# Side-chain swaps in a nanobody against an AlpA family protein

The target is an AlpA family phage regulatory protein from Hyphomicrobiales, and the sequence may be one domain of it. All structures and binding effects here are computed; none are measured.

Target: MENAVSEAVPTETVSFCSIAETCEITSLSRPTIWRLVRDGTFPRPVALTDRRNAFVRSEVNAWLRERIESRSAPVDA

Starting nanobody: EVQLQASGGGLVQAGGSLRLSCAASGSITYTAYTAWYRQSPGKERELVAKSVLGIPEYADSVKGRFTISNDAAKNTVDLQMNSLKPEDTAVYYCNARVRYYDGSGLVRENVWGQGTQVTVSS

Numbering runs sequentially along each chain and follows no antibody scheme.

The starting design sits across a target loop, Gly40 to Arg44, and a helix bearing Glu59, Trp63 and Glu66. From the binder's CDR1, Tyr30 lies between loop and helix, flanked by Thr29 and Thr31. Leu53 of CDR2 rests on the helix, and CDR3 meets its glutamates through Arg99, Tyr101, Leu106 and Arg108. Framework residues Asn70 and Ala72 touch the target's Asp39 and Arg38, respectively.

Each variant is compared with the reference, the best design so far.

## 1. Phenylalanine in place of Tyr30

Introducing phenylalanine in place of Tyr30 sharply lowers the binder's predicted affinity. The tyrosine packs against target Thr41, Phe42, Pro43, Trp63 and Glu66, and hydrogen-bonds to Glu66 and the Trp63 backbone. Phenylalanine lacks the hydroxyl, which may matter in this particular sequence, but the variant settles into no reliable pose that could confirm it.

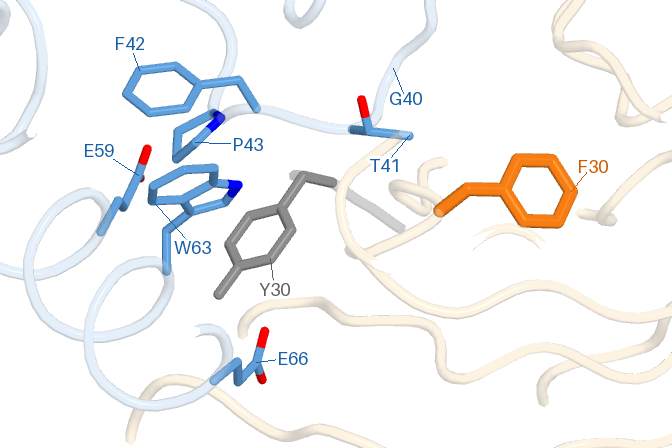
Phenylalanine (orange) in place of Tyr30 (gray), laid onto the earlier pose, with target residues including Phe42, Trp63 and Glu66 in blue. These views use one predicted model apiece and draw its polar contacts as dashes; the text counts only contacts that most of the models share.

## 2. Tyrosine in place of Val107

The variant with tyrosine in place of Val107 is a weaker predicted binder than the reference. This CDR3 valine has no lasting contact with the target, and the tyrosine variant cannot be placed with confidence. The contacts leave the loss unexplained, though a larger ring might disturb the loop.

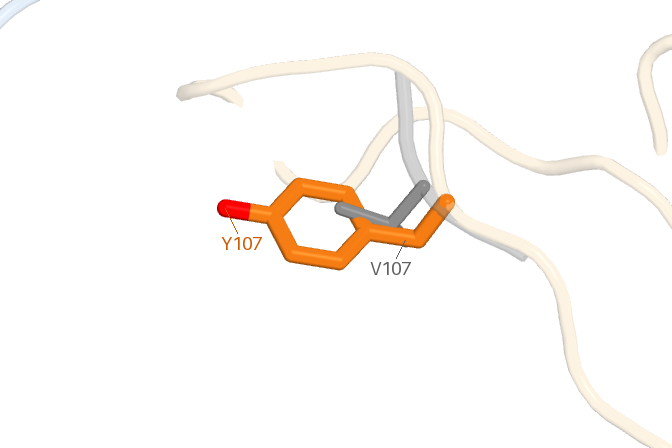
Tyrosine in place of Val107, with no target residue near enough to draw.

## 3. Tryptophan in place of Tyr30

Modeled next is tryptophan in place of Tyr30, which appears to leave binding about the same. The indole keeps the packing on target Thr41, Phe42, Pro43 and Trp63, and still hydrogen-bonds to Glu66. It gains Glu59 and Ala62 but gives up the packing on Glu66 and the bond to the Trp63 backbone. These changes may cancel, and Tyr30 stays.

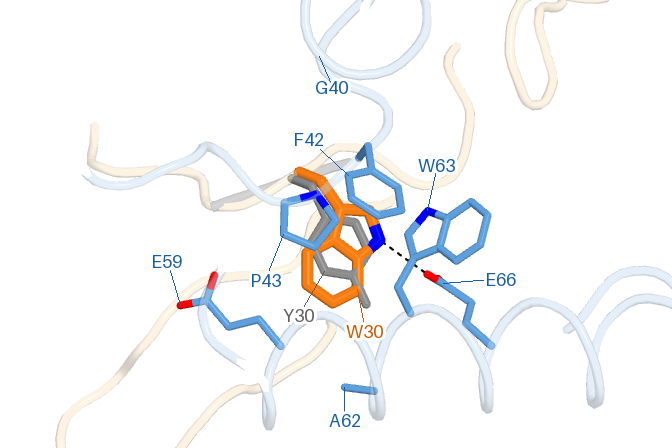
Tryptophan in place of Tyr30, among target Phe42, Pro43, Glu59, Ala62, Trp63 and Glu66.

## 4. Phenylalanine in place of Thr31

As a variant of the reference, phenylalanine in place of Thr31 is predicted to bind more strongly. Both residues make the same backbone-to-backbone hydrogen bond with target Gly40, so the contacts do not account for the gain. The ring may help shape CDR1. Phe31 is carried forward in the new reference.

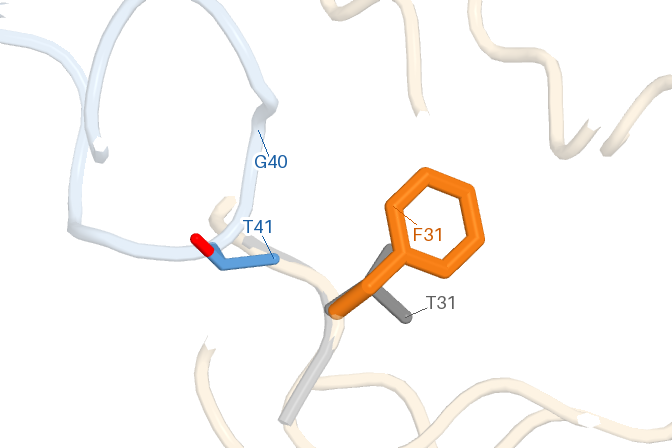
Phenylalanine in place of Thr31, beside target Gly40 and Thr41.

## 5. Leucine in place of Phe31

Putting leucine in place of Phe31 greatly reduces predicted affinity. The backbone bond to target Gly40 survives, so the contacts again offer no explanation. Since both threonine and leucine fall short of phenylalanine, a flat aromatic ring may count for more here than hydrophobicity alone. Phe31 stays.

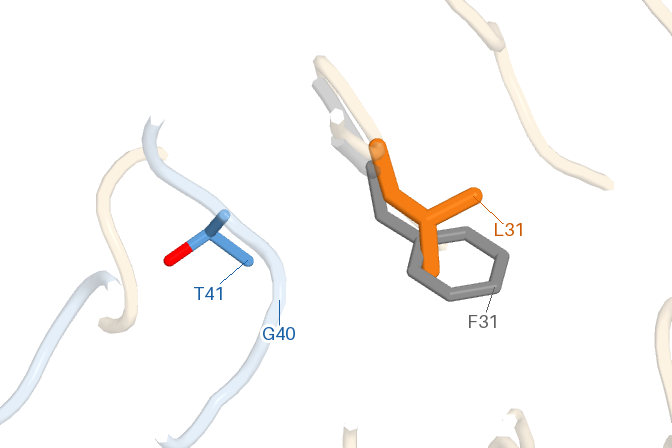
Leucine in place of Phe31, beside target Gly40 and Thr41.

## 6. Phenylalanine in place of Tyr30, alongside Phe31

The variant with phenylalanine in place of Tyr30, now next to Phe31, is a stronger predicted binder than the reference. The ring loses tyrosine's hydrogen bonds but retains its packing and adds target Ala62. Contacts around target Glu66 also change: the binder's Ala32 packs against it and Arg97 forms a salt bridge, while Arg99 stops packing there but keeps its salt bridge.

A nonpolar ring plausibly suits this largely hydrophobic patch when other residues satisfy the glutamate. The same swap does badly beside Thr31, so its value appears to depend on its neighbor. The reference now carries Phe30 and Phe31.

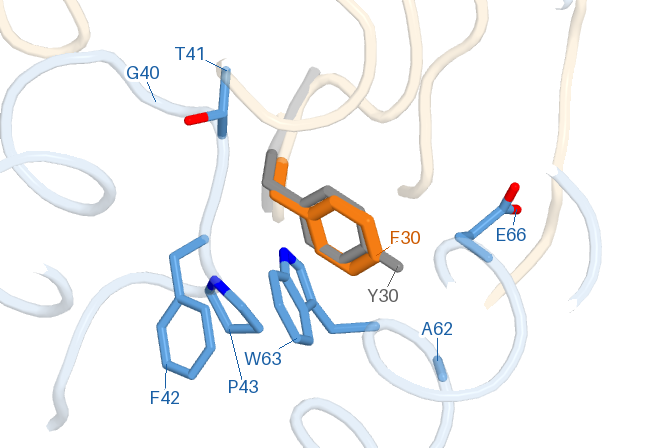
Phenylalanine in place of Tyr30, among target Thr41, Phe42, Pro43, Ala62, Trp63 and Glu66.

## 7. Tyrosine in place of Leu53

Tyrosine in place of Leu53 appears in the model to leave binding essentially unaffected. In the reference, this CDR2 leucine packs on target Trp63, Glu66 and Arg67, and its backbone hydrogen-bonds to Arg67. Tyrosine loses Trp63 and that bond, but reaches Ser70 and hydrogen-bonds to Glu66.

The pose shifts as well. The binder's Ala72, Arg97 and Arg99 gain packing on target Arg38, Ala77 and Glu66, respectively. Meanwhile Phe30 leaves Ala62, and Glu66 loses the Ala32 contact and the Arg97 salt bridge. It looks like an even trade, and Leu53 stays.

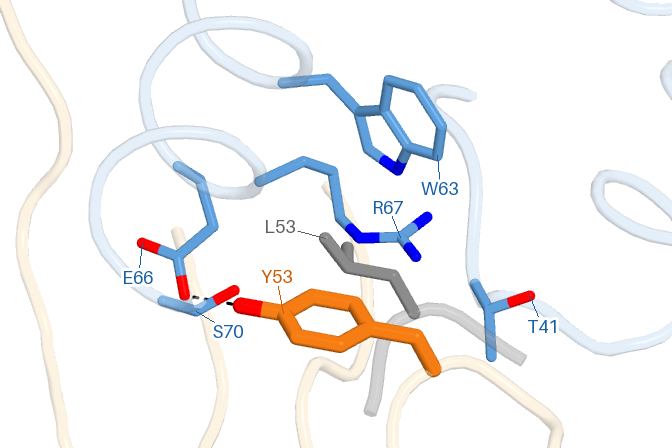
Tyrosine in place of Leu53, near target Trp63, Glu66, Arg67 and Ser70.

## 8. Phenylalanine in place of Leu53

Relative to the reference, phenylalanine in place of Leu53 gives a weaker predicted binder. It keeps leucine's packing partners and adds target Ser70, while the binder's Arg99 regains packing on Glu66. The backbone bond to Arg67 disappears, however. A rigid ring may cost that bond, and unlike tyrosine, phenylalanine has no hydroxyl to compensate.

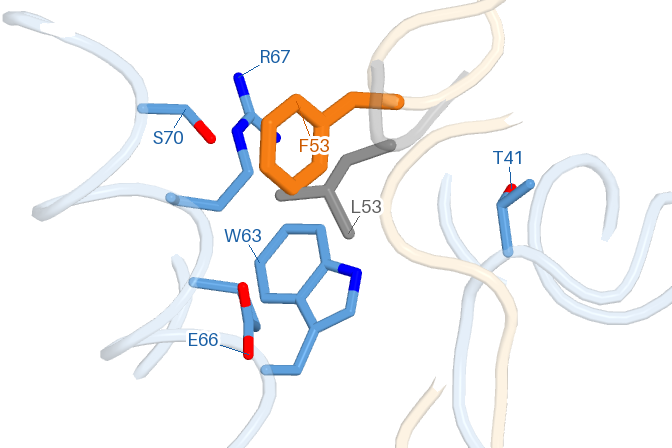
Phenylalanine in place of Leu53, near target Trp63, Glu66, Arg67 and Ser70.

## 9. Serine in place of Gly103

Introducing serine in place of Gly103 keeps predicted affinity about level. Neither residue holds a steady contact with the target, and this part of CDR3 seems to tolerate a small side chain. Gly103 is retained.

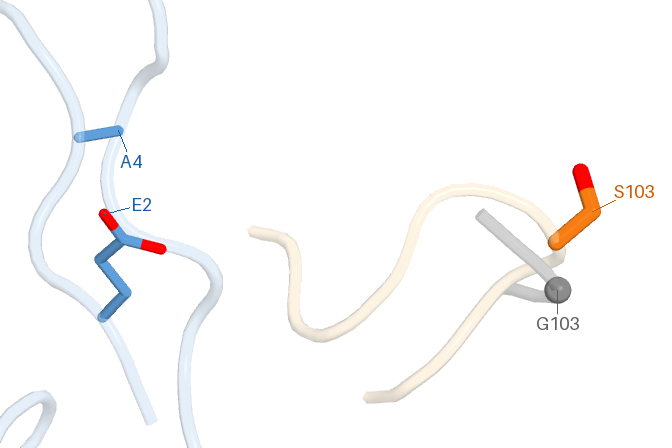
Serine in place of Gly103, with target Glu2 and Ala4.

## 10. Glutamate in place of Asp102

The variant with glutamate in place of Asp102 is expected to bind much like the reference. The swap preserves the negative charge and lengthens the side chain, but neither form consistently engages the target. Asp102 remains in CDR3.

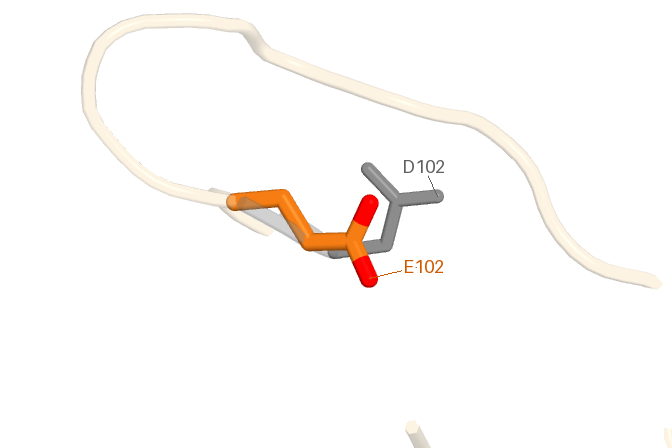
Glutamate in place of Asp102, with no target residue close enough to show.

## 11. Phenylalanine in place of Thr29

Here the model has phenylalanine in place of Thr29, and it appears to impair binding severely. The threonine fits against Pro43 on the target loop and Glu59 on the helix. The variant yields no dependable pose, so the cause is uncertain, but a bulky ring may crowd this junction.

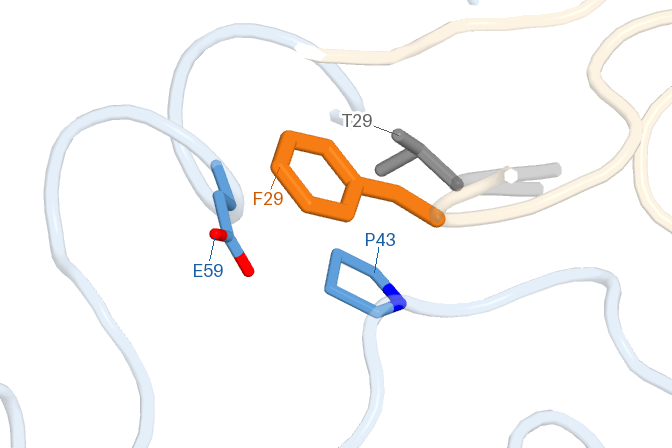
Phenylalanine in place of Thr29, by target Pro43 and Glu59.

## 12. Glutamine in place of Tyr33

As a variant of the reference, glutamine in place of Tyr33 is about equally effective in predicted binding. The CDR1 tyrosine has no regular target partner, whereas glutamine hydrogen-bonds to target Ser70. A polar bond at the edge of a site may merely replace one to water. Tyr33 stays.

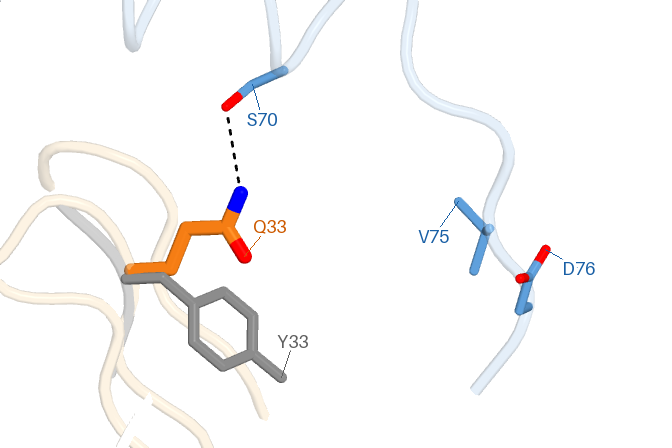
Glutamine in place of Tyr33, near target Ser70, Val75 and Asp76.

## 13. Arginine in place of Tyr101

Introducing arginine in place of Tyr101 leaves predicted affinity roughly unchanged. Tyrosine packs on and hydrogen-bonds to target Glu59. Arginine keeps the packing, forms a salt bridge there and hydrogen-bonds to Ser58, while the binder's Thr29 gains a backbone bond with target Arg44. Either side chain seems to satisfy Glu59, and the cost of shedding water from charged groups may offset the additions. Tyr101 is kept.

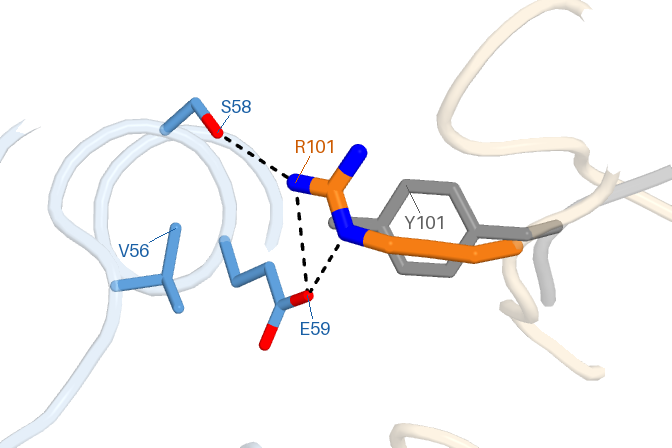
Arginine in place of Tyr101, near target Val56, Ser58 and Glu59.

## 14. Methionine in place of Leu53

The variant with methionine in place of Leu53 is comparable to the reference in predicted binding. It reproduces both the packing on target Trp63, Glu66 and Arg67 and the backbone bond to Arg67. This fits the idea that the position needs packing together with a hydrogen bond, which leucine, methionine and tyrosine all supply. Leu53 stays.

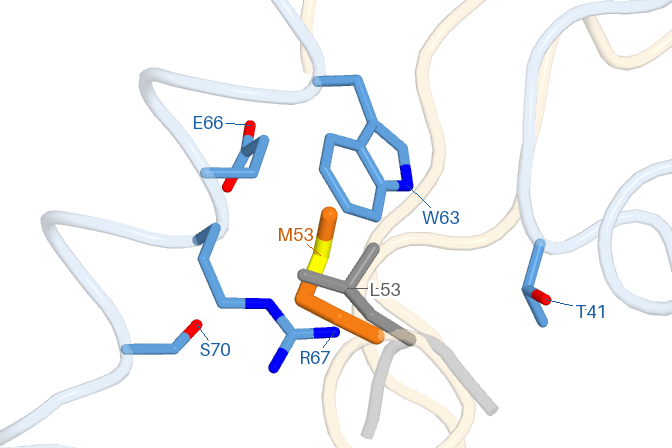
Methionine in place of Leu53, near target Trp63, Glu66 and Arg67.

## 15. Aspartate in place of Lys50

The modeled swap is aspartate in place of Lys50, and it appears to weaken binding. The CDR2 lysine only grazes Pro74 and Val75 in the target's tail, and aspartate makes no lasting contact. So little is lost that the charge reversal, near an acidic target surface, may be the likelier cause.

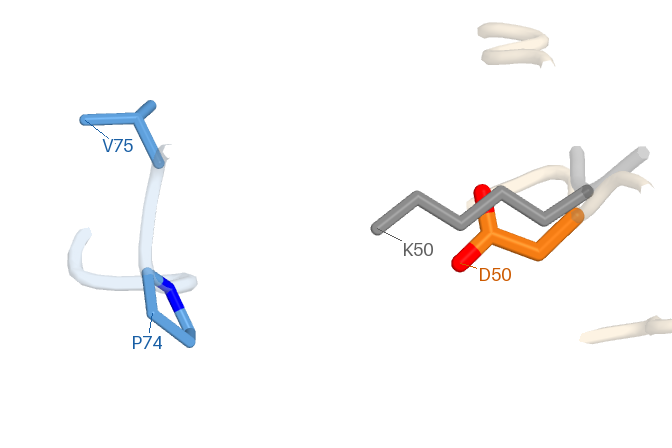
Aspartate in place of Lys50, near target Pro74 and Val75.

## 16. Arginine in place of Leu106

Compared with the reference, arginine in place of Leu106 makes a far weaker predicted binder. Leucine packs against target Glu59, but arginine finds no steady partner despite its complementary charge. The binder's Tyr101 also loses its hydrogen bond to Glu59, although Arg99 gains packing on Glu66. Leucine probably both covers the glutamate's nonpolar stem and helps position Tyr101.

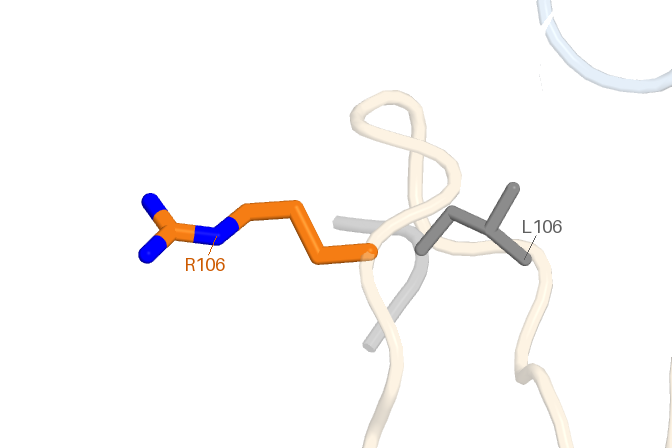
Arginine in place of Leu106, with the old binder laid onto the new pose and no target residue within drawing range.

## The resulting design

The best design overall is variant 6, with phenylalanine in place of both Tyr30 and Thr31. It is predicted to bind far better than the starting nanobody, and confidence in its modeled interface is moderate.

Final nanobody: EVQLQASGGGLVQAGGSLRLSCAASGSITFFAYTAWYRQSPGKERELVAKSVLGIPEYADSVKGRFTISNDAAKNTVDLQMNSLKPEDTAVYYCNARVRYYDGSGLVRENVWGQGTQVTVSS

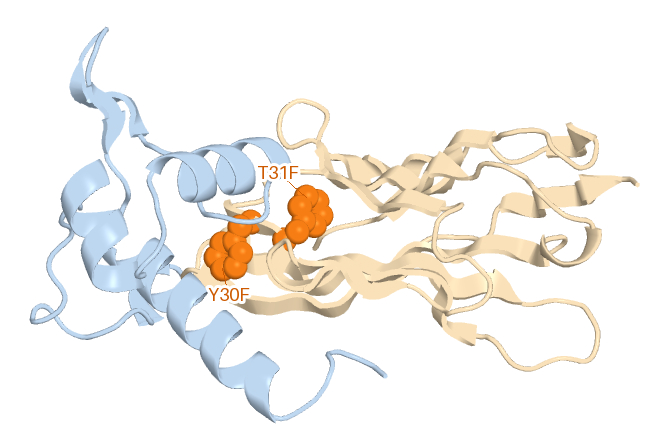
The whole final complex, with the target in pale blue, the binder in pale orange and the changed side chains, Phe30 and Phe31, as orange spheres.

## What this target wants from a binder

The predictions favor an aromatic ring at binder position 30, lying between the target's Thr41–Pro43 loop and helix residues Ala62, Trp63 and Glu66. Phenylalanine does best, provided position 31 is also phenylalanine, with its backbone bonded to target Gly40. Position 29 favors compact threonine, and position 53 favors leucine or methionine against the helix, with tyrosine a workable alternative.

The target's glutamates are met by CDR3. The binder's Arg97, Arg99 and Arg108 pair with Glu66, and Arg108 also with Glu69, though no swap tests these arginines. Target Glu59 is best served by a hydrogen-bond donor at position 101, tyrosine or arginine, with leucine packing from position 106.

The predictions argue against phenylalanine at 29 or 53, phenylalanine at 30 beside Thr31, leucine at 31, aspartate at 50, arginine at 106 and tyrosine at 107. The swaps tried at 33, 102 and 103 make little difference, and an added hydrogen bond or salt bridge does not by itself bring stronger predicted binding.